# An antibody Fv against a Bacillales group-specific protein

The target, a group-specific protein from Bacillales: MKVESEKALRVKSLSQDILEHLMEDSTSYNHEDLKHVIEMLSRSVSDLATLYTDRECDHETALKGTISKMRISYNVLQYKETSKLVRKQDKYHPQP

The starting Fv (each chain numbered sequentially, with H: for heavy, L: for light and no prefix for the target): VH: QVQLVQSGAEVKKPGASVKVSCKASGYNIGKRKLNWVRQAPGQGLEWMGLISGLNGITNYAQKLQGRVTMTTDTSTSTAYMELRSLRSDDTAVYYCAREDRYRSFAYWGQGTLVTVSS VL: DIQMTQSPSSLSASVGDRVTITCKASQNIEDELGWYQQKPGKAPKRLIYSGSNLDSGVPSRFSGSGSGTEFTLTISNLQPEDFATYYCQQGYFYSLTFGQGTKLEIK

Structure prediction before any mutation:
Amino acid sequence: MKVESEKALRVKSLSQDILEHLMEDSTSYNHEDLKHVIEMLSRSVSDLATLYTDRECDHETALKGTISKMRISYNVLQYKETSKLVRKQDKYHPQP
Amino acid sequence: QVQLVQSGAEVKKPGASVKVSCKASGYNIGKRKLNWVRQAPGQGLEWMGLISGLNGITNYAQKLQGRVTMTTDTSTSTAYMELRSLRSDDTAVYYCAREDRYRSFAYWGQGTLVTVSS
Amino acid sequence: DIQMTQSPSSLSASVGDRVTITCKASQNIEDELGWYQQKPGKAPKRLIYSGSNLDSGVPSRFSGSGSGTEFTLTISNLQPEDFATYYCQQGYFYSLTFGQGTKLEIK
Repeated sequence: MKVESEKALRVKSLSQDILEHLMEDSTSYNHEDLKHVIEMLSRSVSDLATLYTDRECDHETALKGTISKMRISYNVLQYKETSKLVRKQDKYHPQP
Repeated sequence: QVQLVQSGAEVKKPGASVKVSCKASGYNIGKRKLNWVRQAPGQGLEWMGLISGLNGITNYAQKLQGRVTMTTDTSTSTAYMELRSLRSDDTAVYYCAREDRYRSFAYWGQGTLVTVSS
Repeated sequence: DIQMTQSPSSLSASVGDRVTITCKASQNIEDELGWYQQKPGKAPKRLIYSGSNLDSGVPSRFSGSGSGTEFTLTISNLQPEDFATYYCQQGYFYSLTFGQGTKLEIK
């Protein structure tokens, strides 16, 4: 299978993973985490639109960037109470 | 506690089919991807494919396309892997493994030996 | 078409030694690499996820490093229970790929 097809399928799989996680109604998210996720997903949509609209687009670079942003989104949504460490030393509020 | 318990060993003739089960407990099988991995005697690990518990979408290893079917039954918390048109080089231990967000596997079934011989 | 190549294929070492196993990916996989230990007759056990993170319950003498296309697993102060086969595995692409394995034998 082509490397580009594998990356595009990974993007599709990540979107399904994020949706599956969000459909769990018992999860509580803080405001800053949700803003970060919305930013990353919005940028991902822009990347994918560029792939569709720009005939000369570097598909490899755009798909790599999309995977990266969606991985960040998924990781933010997967934060668990048992982790005491936050991602950074900023004003992030870890969930119990 | 997450646990994956597989069906028992099987002996098959060439040309037959085998269906290995993997019963999940300690998590919702409909919320995670389940992968199947096999290992021929004295050989390394070979990824066979995965099924998404959410929507039933599968991805099979290219070399197994057309011979493998993976399914889940959420009512019994059981996943199945069926391999058809068996050949002697399908002799292996078959594992189910739960995929986590790191796209790797902390939880594995105990393995099911499938022997294909005449 | 993603290949994961481990080296060496086998090695012998003594208790207390430090050993290093290398895994090379044919394409950039970022940090999405896992390491597994497997003993005869047992299912694989994950040691490392995301290139360098120790899984729960894994002794700190195990460590992983690398990103992109080259990764290493290091076992310091080798113990008798570390005698096993080790596999790397990429998770970056939709289809997953294992390395061919490295057998660690104790002298």

All structures and outcomes described here are model predictions, untested by experiment.

## The light-chain loops and the CDR-H1 contact

Round 1 combines L:Y94P and L:S95I, and the variant ranks far worse than the starting design, which remains the reference (the best design so far). Both original residues hydrogen-bond to target Glu6 through their backbones. L:Ser95 adds a side-chain bond, while L:Tyr94 lies against Glu6, Leu9 and Ser13. Proline has no backbone NH and isoleucine no hydroxyl, so either could disrupt this network, although the variant yields no reliable structure to inspect.

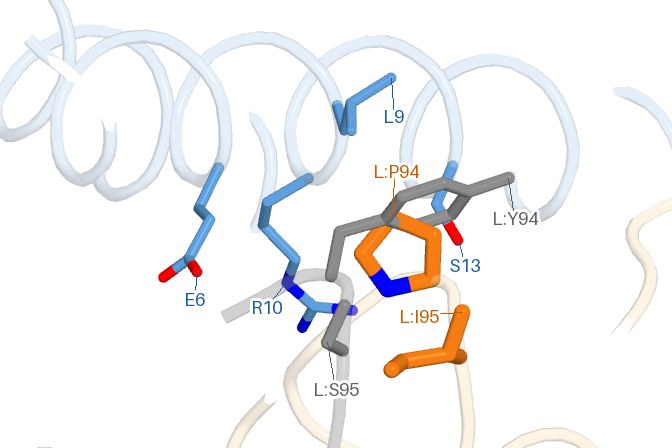
L:Y94P and L:S95I near target Glu6, Leu9, Arg10 and Ser13, with old side chains in gray, new ones in orange and target residues in blue. Dashes in these pictures mark polar contacts in a single prediction; only those that persist from model to model count as bonds in the text.

In round 2, H:K31F sends computed binding down. H:Lys31 rests against target Glu24 and forms a salt bridge with it. Phenylalanine offers that carboxylate no countercharge, which plausibly explains the loss, though its own placement is uncertain.

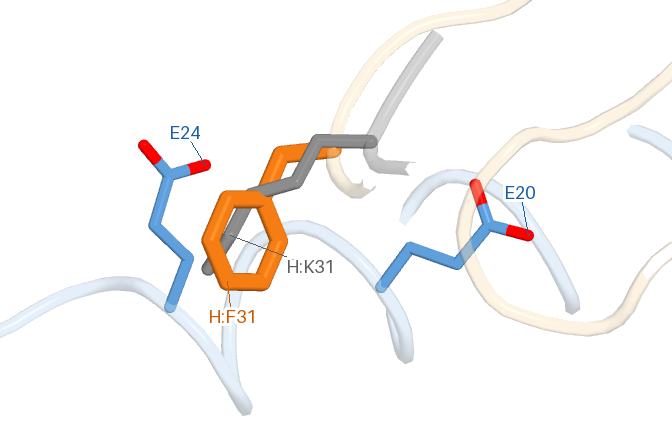
H:K31F beside target Glu20 and Glu24.

Round 3 tries L:Y92Q, which is expected to hurt badly. L:Tyr92 contacts target Lys7 and Ile67, and its backbone hydrogen-bonds to Arg10. Glutamine could in principle keep the backbone bond, so the likelier loss is the ring's broad packing surface. The model cannot settle on a binding mode for this variant.

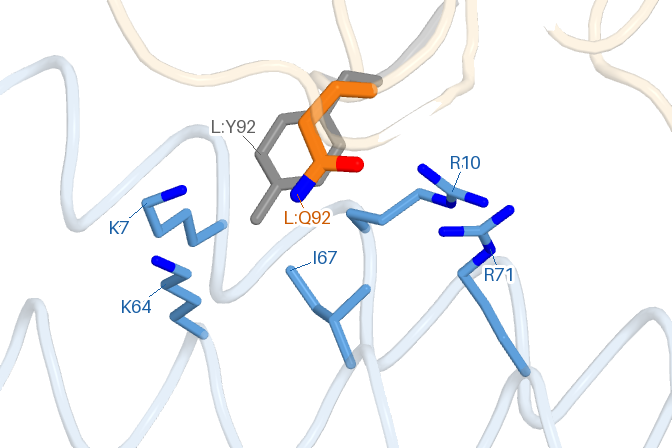
L:Y92Q among target Lys7, Arg10, Lys64, Ile67 and Arg71.

With L:E32D in round 4, computed binding goes down sharply. L:Glu32 forms salt bridges with both Arg10 and Arg71 of the target and also lies along Arg71. Aspartate keeps the charge but is one methylene shorter, perhaps too short to serve both arginines. With no dependable complex predicted, this remains an inference.

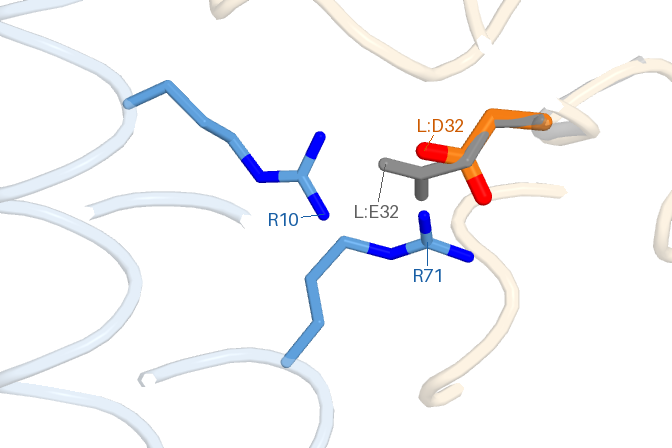
L:E32D, overlaid on the reference pose, with target Arg10 and Arg71.

## The heavy chain at Glu20 and Tyr74

Round 5 pairs H:L54H with H:R101D; the design ranks better and becomes the reference. H:His54 sits against target Glu20 as the leucine did, but presents a more polar surface to the acid. H:Asp101 keeps the arginine's contacts with Tyr74 and Gln78, adds a hydrogen bond to Tyr74, and reaches Lys80 to form a salt bridge. Elsewhere, L:Tyr94 gains contact with Arg10. The charge reversal near Lys80 is an attractive explanation, but the gain belongs to the pair, and both substitutions carry forward.

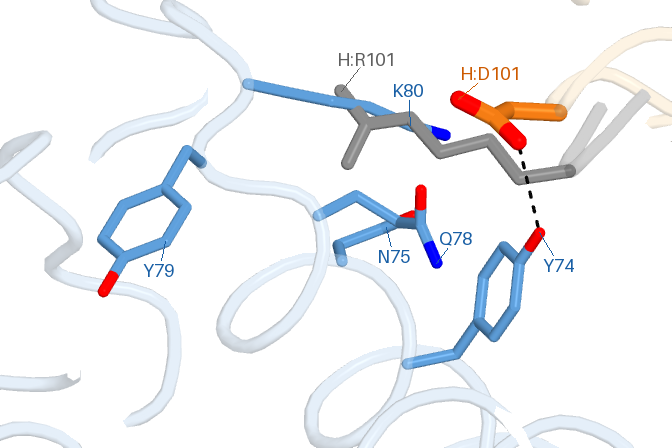
H:R101D with target Tyr74, Gln78, Lys80 and their neighbors.

Round 6 brings together H:D101G and L:E32D, and the result ranks far below the new reference. Glycine removes the side chain that engages Tyr74, Gln78 and Lys80, while aspartate again shortens the acid between Arg10 and Arg71. No trustworthy pose emerges. Since L:E32D was very damaging alone, the cost of the glycine cannot be read from this round.

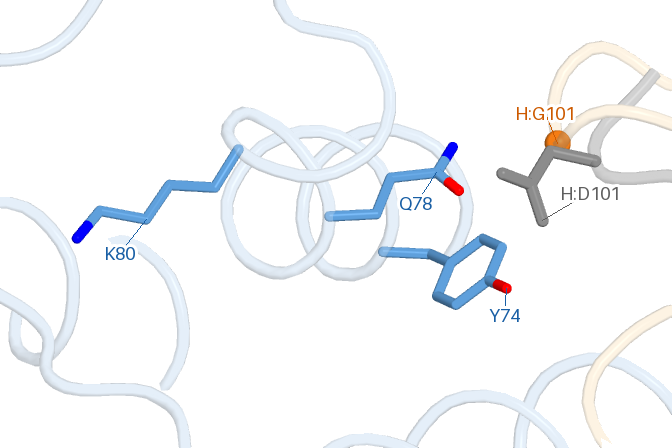
H:D101G facing target Tyr74, Gln78 and Lys80.

## The basic patch and the N-terminal helix

In round 7, L:E30Y accompanies L:E32D, and computed binding again goes far down. Tyrosine cannot reproduce the salt bridge from L:Glu30 to target Lys64, so the variant alters two acids that face a cluster of positive charges. Its binding geometry is unresolved, and the shorter side chain at L:32 could be enough to account for the outcome.

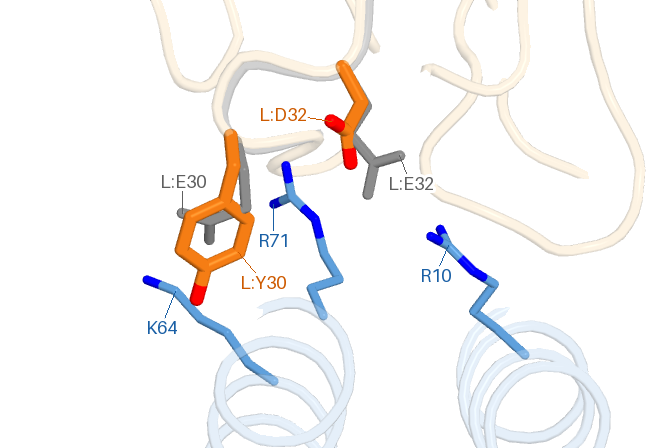
L:E30Y and L:E32D, superimposed on the reference pose, with target Arg10, Lys64 and Arg71.

L:F93H, the substitution of round 8, ranks far worse. L:Phe93 nestles against Val3, Glu6 and Lys7 on the target's N-terminal helix. Histidine is also a flat ring, but it is smaller and more polar, and the model no longer places the Fv with confidence. This site probably favors a nonpolar face that covers the valine and the aliphatic stems of the charged residues.

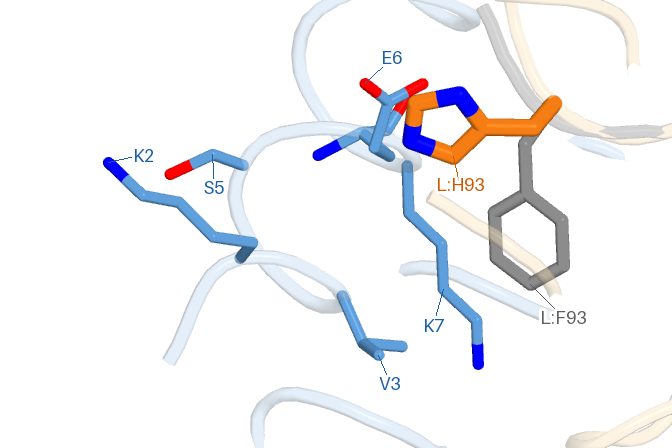
L:F93H, laid onto the reference pose, near target Val3, Glu6 and Lys7.

Round 9 introduces L:G91A and L:Y92E, a combination expected to hurt severely. In the reference, both backbones hydrogen-bond to target Arg10, and L:Tyr92 leans on Ile67. The variant has no well-defined pose. An added methyl group may crowd the loop, and glutamate is a poor partner for isoleucine, but these effects cannot be separated.

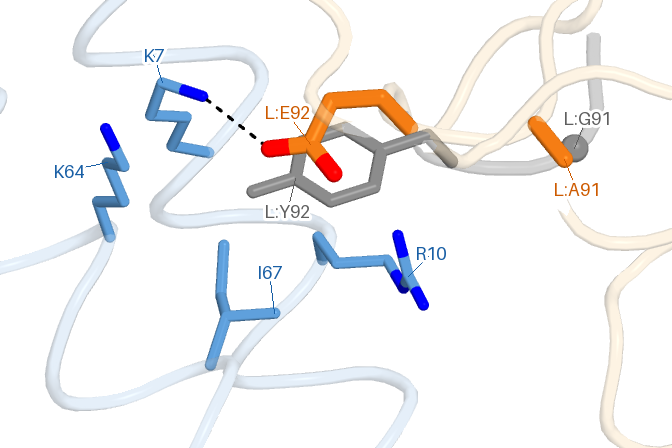
L:G91A and L:Y92E with target Lys7, Arg10, Lys64 and Ile67.

Round 10 tests L:S95K, and computed binding goes down steeply. L:Ser95 holds target Glu6 through both its backbone and its hydroxyl. Lysine would complement the glutamate's charge, yet no convincing complex results. The position seems to need a small hydrogen-bonding group at close range, which a long cation cannot supply.

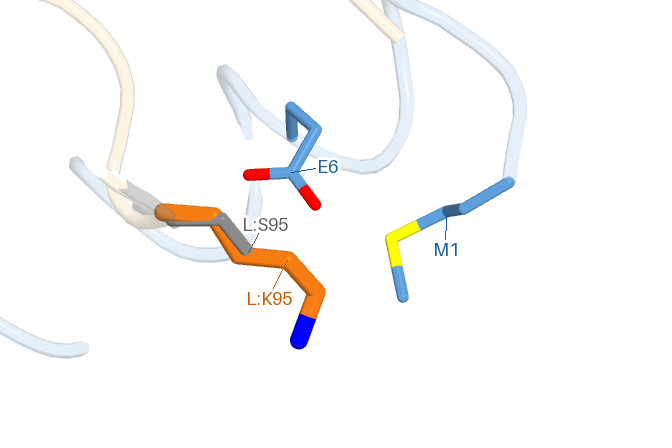
L:S95K next to target Met1 and Glu6.

## Around CDR-H2 and CDR-H3

The round 11 variant, carrying H:H54L and H:D101Y, ranks worse. The restored leucine still touches target Glu20. H:Tyr101 lies against Asn75 and Gln78, giving up the aspartate's hydrogen bond to Tyr74 and its salt bridge to Lys80. The Fv also shifts, bringing H:Ile57 against Gln16. The new packing apparently fails to repay the lost polar interactions, though the change at H:54 may share the blame.

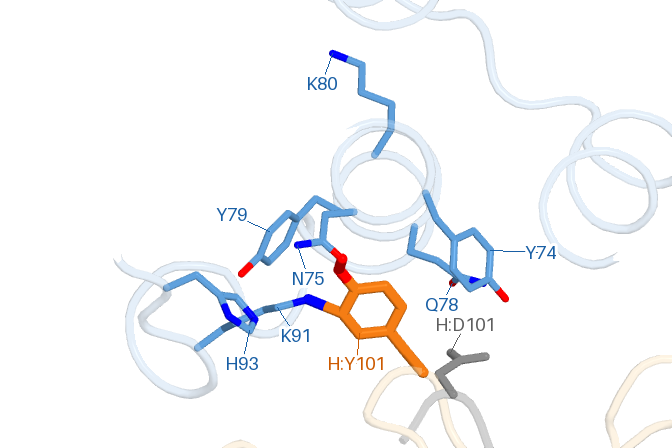
H:D101Y amid target residues including Tyr74, Asn75, Gln78 and Lys80.

Round 12 joins H:H54L to H:I57T, and together they are expected to hurt. Position H:54 stays against target Glu20, and threonine, like isoleucine, only grazes Gln16. The contacts therefore do not explain the decline. Two setbacks involving H:H54L suggest a preference for histidine, but neither isolates it.

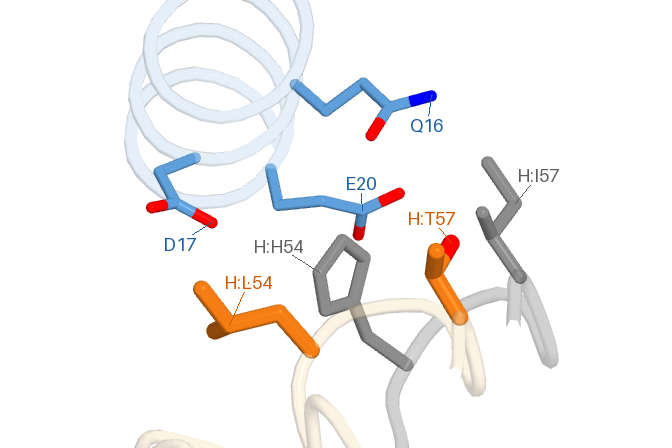
H:H54L and H:I57T alongside target Gln16, Asp17 and Glu20.

In round 13, H:I57D and H:S104T are made together, and computed binding goes up; both enter the reference. H:Asp57 turns a marginal contact with target Gln16 into a hydrogen bond, as suits a carboxylate facing an amide. Neither serine nor threonine at H:104 has a lasting target contact. Meanwhile, H:Lys31 gains a salt bridge to Glu20, and L:Tyr94 loses its packing against Glu6. The new polar contacts may explain the gain, but an indirect contribution from H:Thr104 is possible.

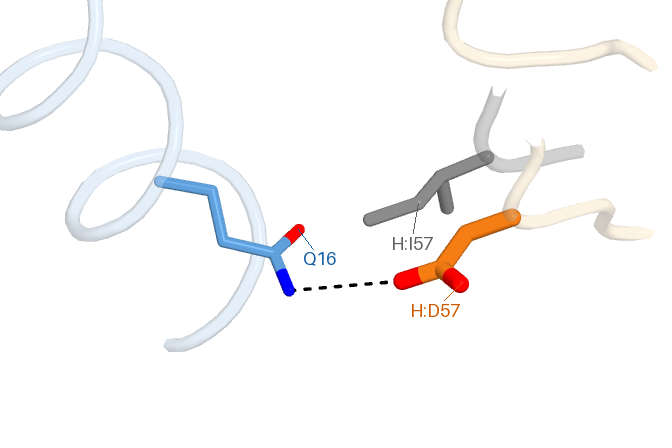
H:I57D opposite target Gln16.

## The surroundings of Arg10 and Lys64

Round 14 combines H:R103E with L:G91P and ranks far worse. H:Arg103 sits close to target Arg10, a like-charge pairing that an acid might be expected to relieve. Proline, however, constrains the backbone just where L:Gly91 hydrogen-bonds to the same arginine. The variant cannot be placed reliably, and either substitution could be responsible.

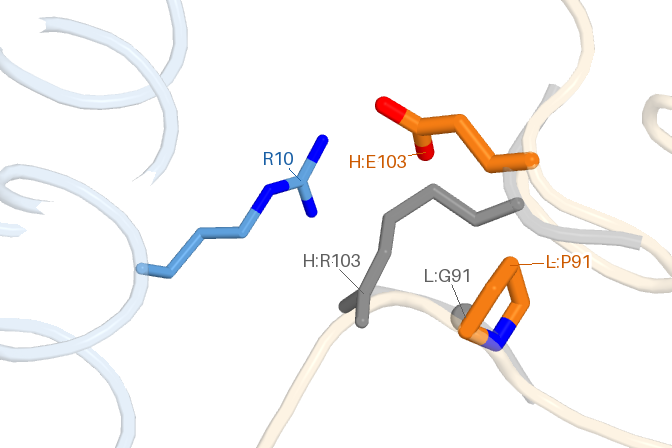
H:R103E and L:G91P, overlaid on the reference pose, around target Arg10.

Round 15 makes the single substitution L:N28E, which is expected to help and is kept in the reference. The asparagine only brushes target Lys64, whereas the longer glutamate settles against it. L:Glu30 gains a hydrogen bond to Ser68 and a salt bridge to Arg71, and H:Gln62 bonds to the backbone of Met1, while H:Lys31 loses its bridge to Glu20. Another acid plausibly suits this basic patch, and some of the benefit may come through the rearranged contacts.

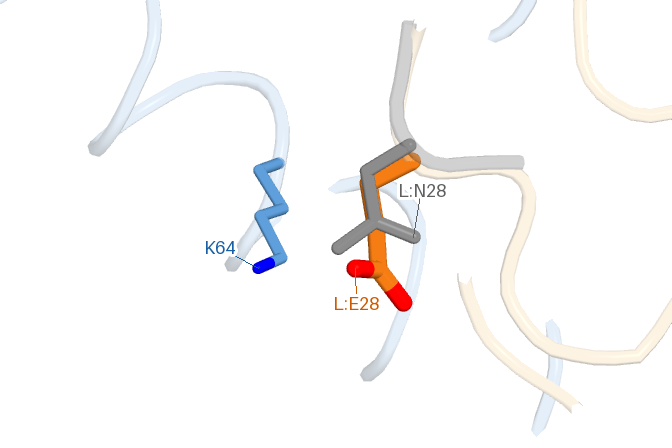
L:N28E beside target Lys64.

With H:R103D and L:Y94I in round 16, computed binding goes down by a wide margin. The reference has H:Arg103 near target Arg10, and L:Tyr94 against Leu9 and Ser13 with its backbone bonded to Glu6. Branched isoleucine may fit that helical surface poorly, or the arginine may matter in a way its contacts do not reveal. The predicted complex is too uncertain to distinguish these possibilities.

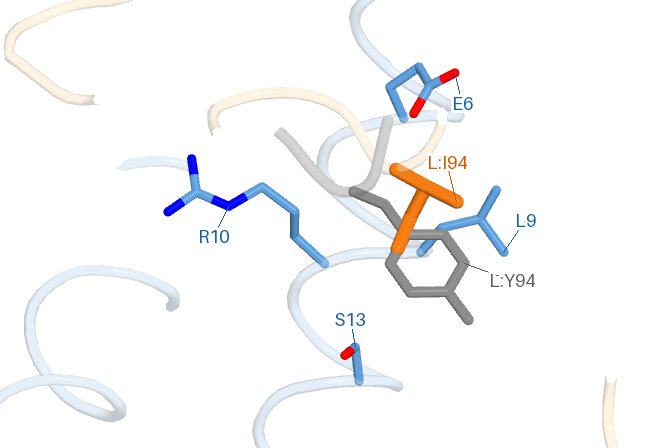
L:Y94I with target Glu6, Leu9, Arg10 and Ser13.

## The interface as a whole

The best design is that of round 15, which carries H:L54H, H:I57D, H:R101D, H:S104T and L:N28E. It ranks far better than the start, and its interface is predicted with confidence.

Its sequence: VH: QVQLVQSGAEVKKPGASVKVSCKASGYNIGKRKLNWVRQAPGQGLEWMGLISGHNGDTNYAQKLQGRVTMTTDTSTSTAYMELRSLRSDDTAVYYCAREDDYRTFAYWGQGTLVTVSS VL: DIQMTQSPSSLSASVGDRVTITCKASQEIEDELGWYQQKPGKAPKRLIYSGSNLDSGVPSRFSGSGSGTEFTLTISNLQPEDFATYYCQQGYFYSLTFGQGTKLEIK

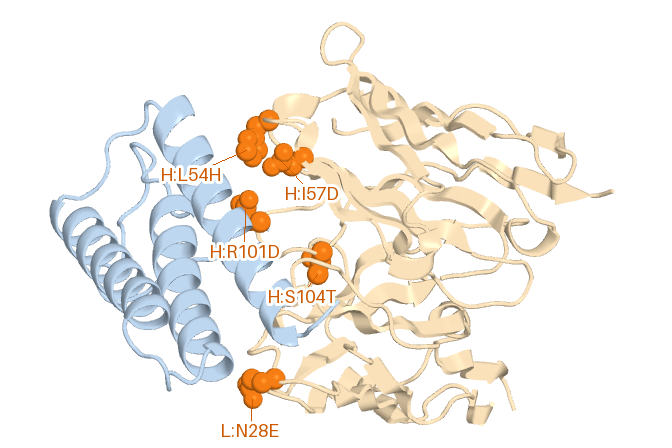
The final complex, with the target in pale blue, the binder in pale orange and side chains that differ from the start as orange spheres.

The predictions favor an acidic CDR-L1 against the target's basic patch. L:Glu28 meets Lys64, L:Glu30 and L:Asp31 pair with Arg71, and L:Glu32 spans Arg10 and Arg71. Length appears to matter at L:32, since every variant with aspartate there ranks far worse.

In CDR-L3, they favor aromatic packing flanked by small residues: L:Tyr92 on Ile67, L:Phe93 on Val3, Glu6 and Lys7, and L:Tyr94 on Leu9 and Ser13, with L:Gly91 and L:Ser95 helping to hold Arg10 and Glu6. Single substitutions argue against glutamine at L:92, histidine at L:93 and lysine at L:95. The case for keeping L:Gly91 and L:Tyr94, and for avoiding proline, rests on paired changes.

On the heavy chain, the favored surface is largely polar. H:Lys31 and H:Lys33 answer target Glu24 and Asp17, histidine at H:54 faces Glu20, and aspartate at H:101 bonds to Tyr74, while the unaltered H:Tyr102 engages the target's tail from Pro94 to Pro96. Support for H:His54, H:Asp57 and H:Asp101 comes only from pairs, and the Gln16 and Lys80 bonds are not among the final model's contacts. Reversing the charge of H:Arg103 is never tested alone. Overall, the predictions favor adding complementary polar groups around the light-chain core while leaving its rings, backbone hydrogen bonds and double salt bridge intact.